# Reading an antibody interface with ribonuclease P protein

The target is the ribonuclease P protein component from Heliobacteriaceae.

Target sequence: MLARHYRLRRNEDFQKVYKRGKSYGGQYVVLYRLQPRLPDIPSCRRFGFSVSSKVGKANVRNRVKRMLREICRRHGLRADDGSDIILIARSKIKGIPFRQVEQDVIKLFKRAKLGPGG

Starting antibody Fv, numbered sequentially along each chain: VH: QVQLVESGGGVVRPGRSLRLSCAASGFDSDDYEMNWVRQAPGKGLEWVAYILSLLNLKYYRDSVKGRFTISRDDSKNTLYLQMNSLRTEDTAVYYCARGKGVYFGDSEQVYGMDVWGLGTTVTVSS VL: DIVMTQSPLSLSVTPGEPASISCRSSQSLDYGNLPPDLDWYLQKPGHSPQLLIYLVSKRLSGVPDRFSGSGSGTEYTLKISRVEAEDVGVYYCMQRSQFPLTFGQGTKLEIK

This is the structural model for those sequences.
Amino acid sequence: MLARHYRLRRNEDFQKVYKRGKSYGGQYVVLYRLQPRLPDIPSCRRFGFSVSSKVGKANVRNRVKRMLREICRRHGLRADDGSDIILIARSKIKGIPFRQVEQDVIKLFKRAKLGPGG
Amino acid sequence: QVQLVESGGGVVRPGRSLRLSCAASGFDSDDYEMNWVRQAPGKGLEWVAYILSLLNLKYYRDSVKGRFTISRDDSKNTLYLQMNSLRTEDTAVYYCARGKGVYFGDSEQVYGMDVWGLGTTVTVSS
Amino acid sequence: DIVMTQSPLSLSVTPGEPASISCRSSQSLDYGNLPPDLDWYLQKPGHSPQLLIYLVSKRLSGVPDRFSGSGSGTEYTLKISRVEAEDVGVYYCMQRSQFPLTFGQGTKLEIK
Repeated sequence: MLARHYRLRRNEDFQKVYKRGKSYGGQYVVLYRLQPRLPDIPSCRRFGFSVSSKVGKANVRNRVKRMLREICRRHGLRADDGSDIILIARSKIKGIPFRQVEQDVIKLFKRAKLGPGG
Repeated sequence: QVQLVESGGGVVRPGRSLRLSCAASGFDSDDYEMNWVRQAPGKGLEWVAYILSLLNLKYYRDSVKGRFTISRDDSKNTLYLQMNSLRTEDTAVYYCARGKGVYFGDSEQVYGMDVWGLGTTVTVSS
Repeated sequence: DIVMTQSPLSLSVTPGEPASISCRSSQSLDYGNLPPDLDWYLQKPGHSPQLLIYLVSKRLSGVPDRFSGSGSGTEYTLKISRVEAEDVGVYYCMQRSQFPLTFGQGTKLEIK
């Protein structure tokens, strides 16, 4: 489970990432990344998750959120660069196996320069 | 090929309603910030409303909040601006404009409003 | 609301000479080391607006290199190194750092 201090929670922080962040489109997920305002200050990455009603009912949305949190726990904690990152579930994510979504997100992390090379 | 086409403008009396349409082609408007921008006769540009359908985010300028509603029909790749309780101050050419979008592959991400329609004219007069 | 103030509001230029348009914001548009969310548009007579420059200085593909943008904080400038007849129209700066999105008043560029 992704620890609480890695979680982006405030609405104003989400809005800042959407406005100023760079976005990357995957097959099932869209990723926004915003670099820290003060990049020389050590801080951890923060992850936010957005799963709209287009994906399904509450139980489906919660399952998708848990899946995305686990993917970030596995692959997104390799550097404390202070980035704010939001993962947005596309409606096509419904019913897609964990490993396919995981591969999609790994590619997004690579394109967004959030992981080690290769 | 990437194109925005507005329609639904006309002449109406104050207090009436109009619905503007913006048909998008050559791209999926669900992946882009989409805006309505207006220009009163002889005046400058004024932002009106914003939608990012991917997140169901909508914002409005204060003078239209509560009267105008932006929406999108996914099946038609079309934006709408429902304008209720129209006032003479709403008289303008209304443009639909594409903003920042989500990109696949290595294409450069453009952050400004890079695609505009030709506009549709709304005249509100007694 | 962030107020965008352009100067001058009208500019008459001899072909081949430079032009400079200023844009001031009522509050800083800076965000760390990222380029500010400040764009420039041209509206030619009888046409829709067109994007020239985004993020202060990034030219949209197809925009001639005689157009350049610069600035930070509250002060931004669009420069045209050698004005041509096709450059006539009204130039607008626009901030995207916060809602509502706001344009400057416009600067009308004419040929002498």

All structures and binding effects here are model predictions, and experiments might show something different.

## CDR-L1 and CDR-H2

Problem: What does VL L34I, a swap between isomers in CDR-L1, do?

Solution: It is predicted to be neutral, so the starting design stays. Either side chain only grazes target R20 and L34, which probably leaves its shape little to influence.

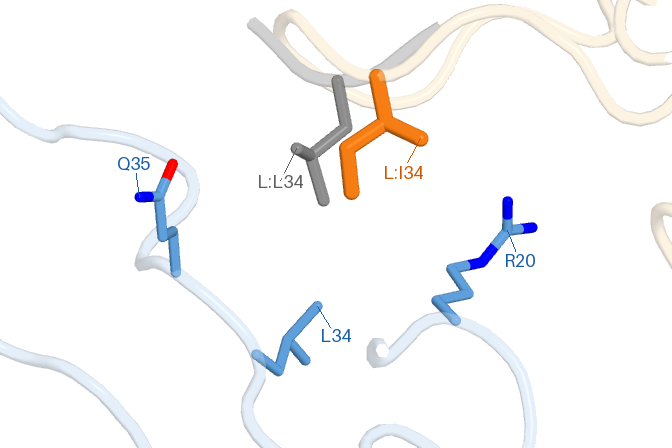
VL L34I is shown with target R20, L34 and Q35, with the old side chain gray, the new one orange and target residues blue. In every panel, a dashed line is a polar contact in that particular model; only those that persist from model to model count as bonds in the text.

Problem: How does the shorter side chain of VH L55V fare in CDR-H2?

Solution: It is predicted to improve binding greatly, and this mutant becomes the best design so far. Valine rests against target Y18 and I88, just as leucine does. Elsewhere, VH L52 now meets target Y18, and VL S97 gains a hydrogen bond to target R20. The smaller residue may let the loop settle more snugly on this hydrophobic patch.

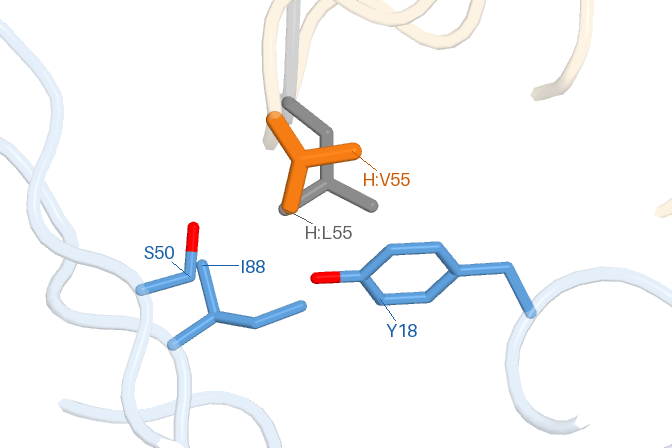
VH L55V is shown with target Y18, S50 and I88.

Problem: What about the same swap next door, VH L54V?

Solution: This mutant is far less likely to bind, by the model, and leucine stays. Leucine lies against target V30 and I88, whereas valine touches V30 and R90. VH L52 also loses target Y18, and VH K100 loses its hydrogen bonds to the target backbone at Y18 and K19. This position seems to need leucine's length to reach target I88.

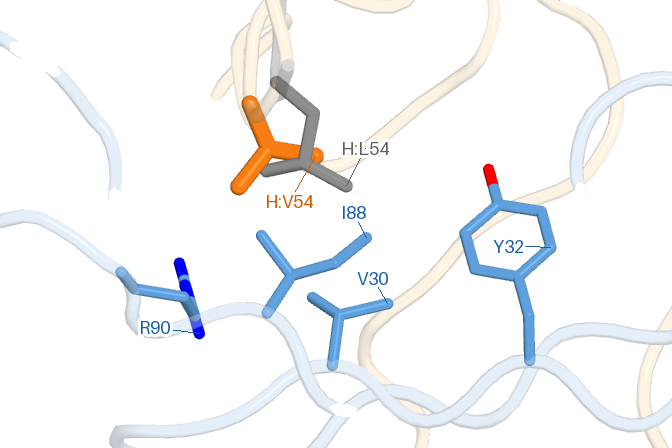
VH L54V is shown with target V30, Y32, I88 and R90.

Problem: What happens when VL L34G removes a CDR-L1 side chain altogether?

Solution: Predicted binding is essentially unchanged, and the mutation is not kept. Leucine brushes target L34, while glycine makes no lasting contact. Together with the isoleucine mutant, this suggests that the side chain contributes little.

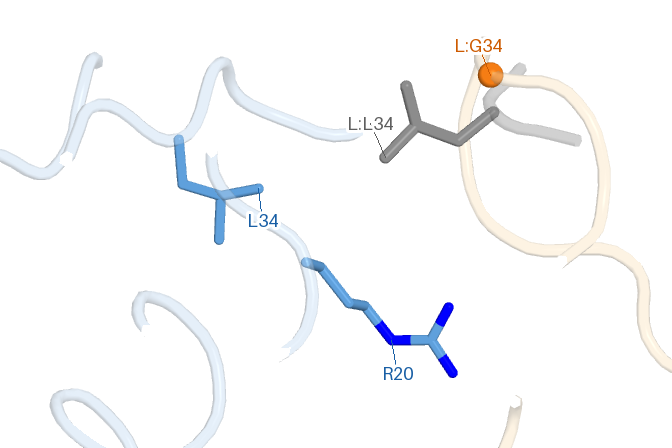
VL L34G is shown with target R20 and L34.

## The middle of CDR-H3

Problem: VH Y103D trades an aromatic ring for a negative charge. How does binding respond?

Solution: The mutation is predicted to strengthen binding and is carried forward. Tyrosine leans on target Y24 and forms backbone hydrogen bonds with target S23 and G25. Aspartate keeps only the G25 bond, but engages target R111 through a salt bridge and a hydrogen bond from its own backbone.

VH F104 also settles against target R90, while other contacts disappear, including the salt bridge from VH D31 to that arginine. An acid plausibly suits this basic neighborhood, though the loop's altered fit may matter as much.

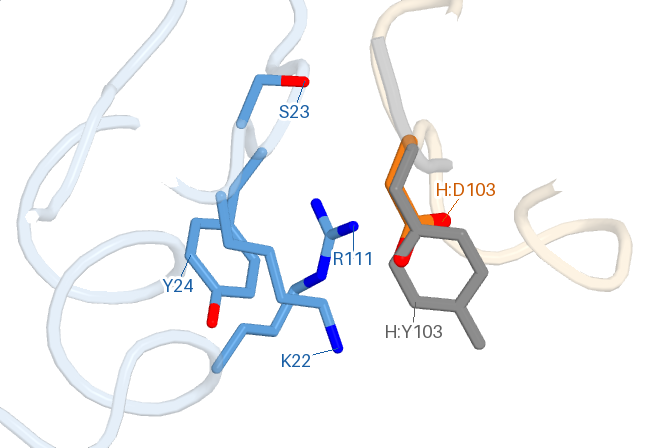
VH Y103D is shown with target K22, S23, Y24 and R111.

Problem: What is the effect of VH V102G, one position earlier?

Solution: It is predicted to be deleterious, so valine remains. Glycine gives up valine's contact with target V30, and its backbone hydrogen-bonds to target S23. VH D103 loses its backbone bonds to target G25 and R111, and VH F104 leaves G25. Despite new polar contacts elsewhere, the loop appears to need a side chain here to hold it in place.

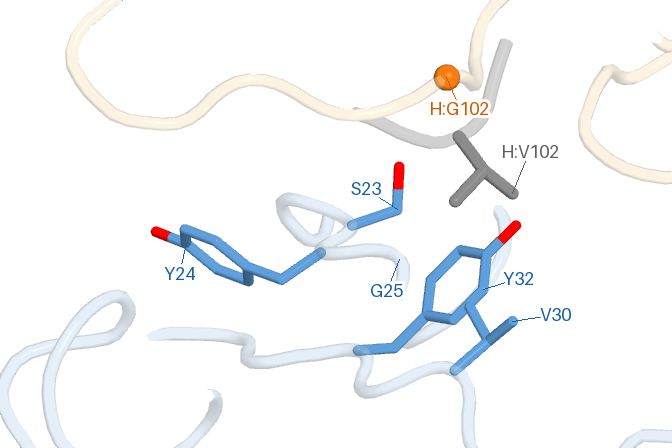
VH V102G is shown with target S23, Y24, G25, V30 and Y32.

Problem: How does adding an acid to the loop with VH G105D play out?

Solution: The predicted effect is neutral, and glycine is retained. Both residues merely skim target R111. That arginine switches its salt bridge from VH D103 to VH D106, perhaps an even trade.

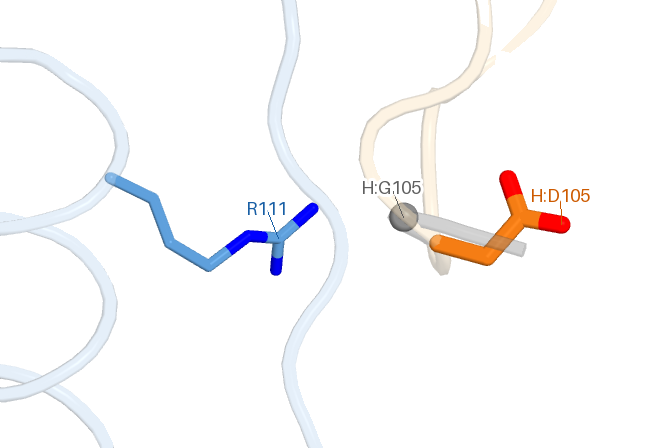
VH G105D is shown with target R111.

## Charged positions in CDR-H1 and the light chain

Problem: What follows when VH D30Q removes a charge from CDR-H1?

Solution: The mutant is about as likely to bind, by the model, and is set aside. Aspartate forms a salt bridge with target K54, which glutamine scarcely reaches. The pair may be worth little because water competes for both charges.

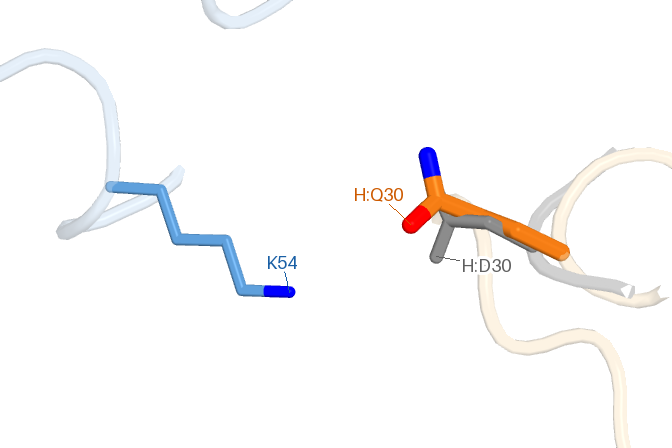
VH D30Q is shown with target K54.

Problem: What do VL D37L in CDR-L1 and VL R96N in CDR-L3 do together?

Solution: The pair is predicted to be beneficial, and both join the best design so far. VL D37 only grazes target R20, but leucine lies against K19 and R20, whose long side chains offer nonpolar surface. VL R96 hardly meets target K19, whereas asparagine hydrogen-bonds to it.

VH E33 also gains a salt bridge to target K19, although VH D103 loses its bridge to target R111. Removing a positive charge may make the lysine easier to accommodate, but neither mutation can be credited alone.

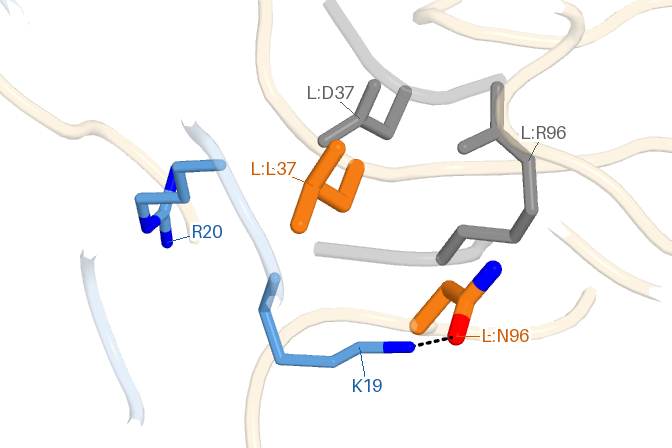
VL D37L and VL R96N are shown with target K19 and R20.

## CDR-H3 with CDR-L1

Problem: How does VH G105D behave alongside VL P35Q in CDR-L1?

Solution: The combination is predicted to be neutral, and neither is kept. Before and after, the VH position just brushes target R111, and the VL position target R20. Salt bridges form from VH D74 to target K54 and from VH D106 to target R111, without evident benefit.

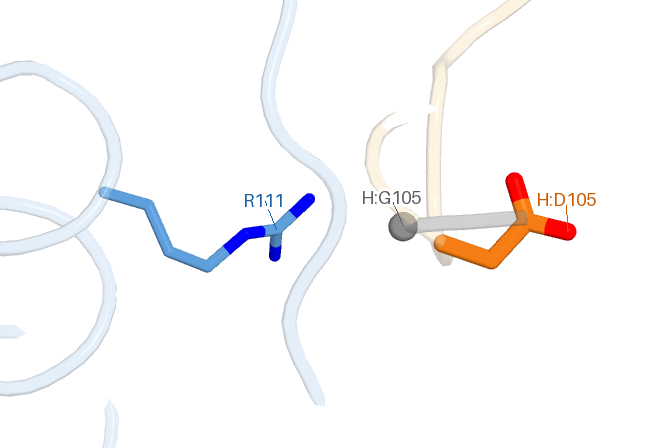
VH G105D is shown with target R111.

Problem: What if VH V102N and VH G105S make CDR-H3 more polar?

Solution: Predicted binding holds steady, so the best design so far stands. Serine, like glycine, scarcely meets target R111. Asparagine preserves valine's contact with target V30 and adds a hydrogen bond to S23. Compared with VH V102G, this suggests that filling the space beside target V30 matters more than strict hydrophobicity.

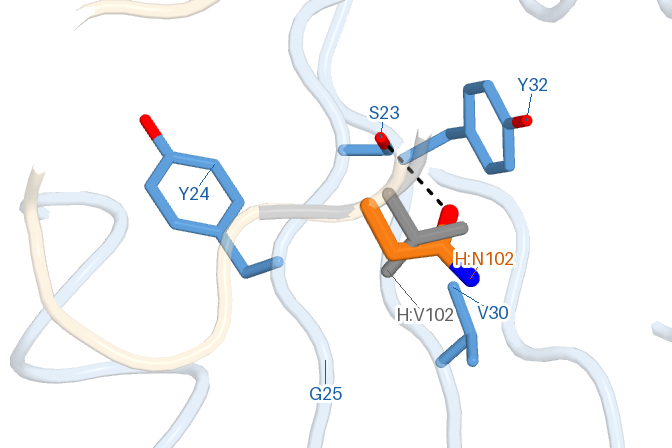
VH V102N is shown with target S23, Y24, G25, V30 and Y32.

## Across CDR-H2, CDR-L1 and CDR-H3

Problem: What comes of pairing VH L57F in CDR-H2 with VL L29E in CDR-L1?

Solution: They are predicted to leave binding much the same and are dropped. Phenylalanine rests on target F14 and Y18, where leucine only grazes Y18. The VL position stays in marginal contact with target R20. The contacts do not explain why the added packing brings no gain.

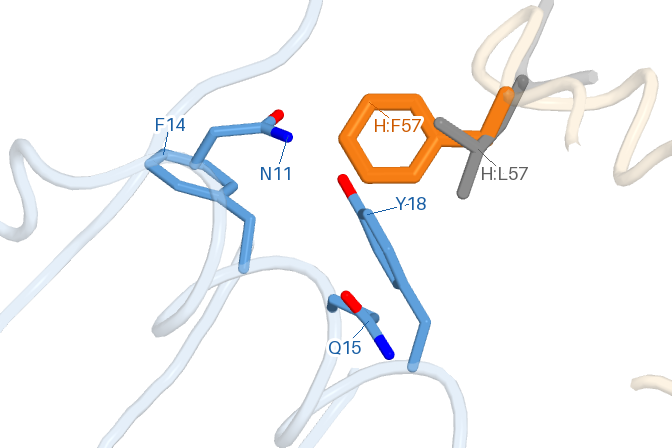
VH L57F is shown with target N11, F14, Q15 and Y18.

Problem: How does an aromatic ring from VL N33Y fare in CDR-L1?

Solution: It is predicted to be neutral and is not adopted. Asparagine skims target R37 and P39, while tyrosine sits against P39. Rings often pair well with proline, but this contact on a target loop may be too peripheral to matter.

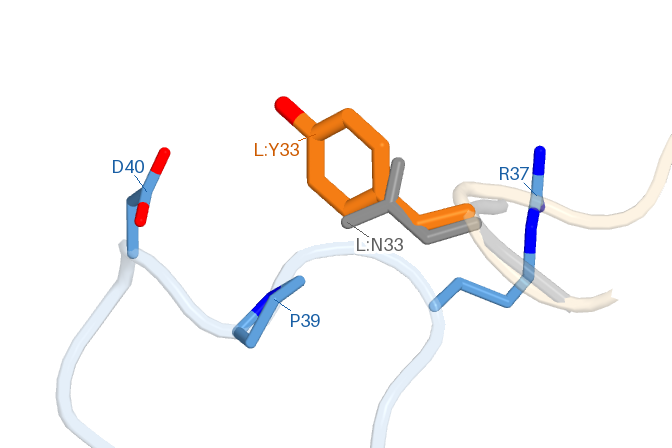
VL N33Y is shown with target R37, P39 and D40.

Problem: What does shortening a CDR-H3 lysine with VH K100S do?

Solution: By the model, the mutant is about as likely to bind, and lysine stays. Lysine hydrogen-bonds to the target backbone at Y18, K19 and G21, while serine makes no stable contact. VH Q109 picks up a bond to target G21, which may partly compensate.

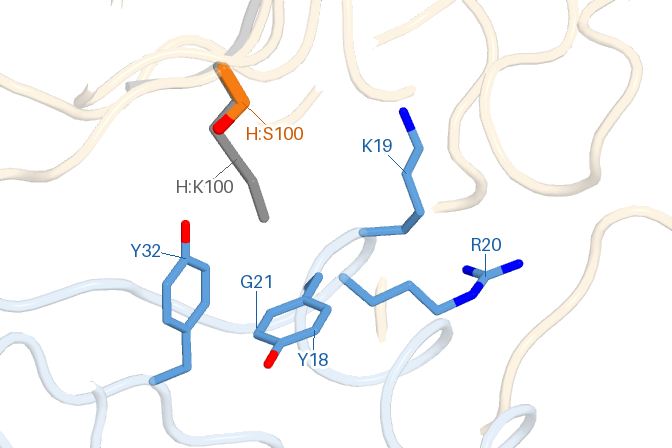
VH K100S is shown with target Y18, K19, R20, G21 and Y32.

## The whole interface

The best design overall carries VH L55V, VH Y103D, VL D37L and VL R96N. It is predicted to bind far better than the start, with a confidently modelled interface.

Its sequence: VH: QVQLVESGGGVVRPGRSLRLSCAASGFDSDDYEMNWVRQAPGKGLEWVAYILSLVNLKYYRDSVKGRFTISRDDSKNTLYLQMNSLRTEDTAVYYCARGKGVDFGDSEQVYGMDVWGLGTTVTVSS VL: DIVMTQSPLSLSVTPGEPASISCRSSQSLDYGNLPPLLDWYLQKPGHSPQLLIYLVSKRLSGVPDRFSGSGSGTEYTLKISRVEAEDVGVYYCMQNSQFPLTFGQGTKLEIK

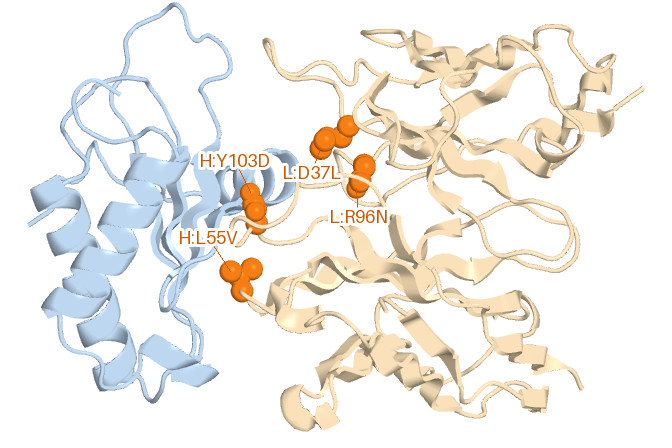
The final complex shows the target in pale blue and the binder in pale orange, with side chains that differ from the start as orange spheres.

The predictions favor closely fitted hydrophobic residues over target Y18, V30 and I88: leucine at VH 54 and the shorter valine at VH 55. In CDR-H3, they favor a side chain at VH 102 that reaches target V30, and aspartate over tyrosine at VH 103, beside target G25 and R111. Around target K19 and R20, they prefer nonpolar leucine at VL 37 together with neutral, polar asparagine at VL 96.

The changes to avoid are shortening VH L54 to valine and stripping VH V102 to glycine. Although the target is rich in basic residues, extra salt bridges to its K54 or R111 do not reliably improve predicted binding.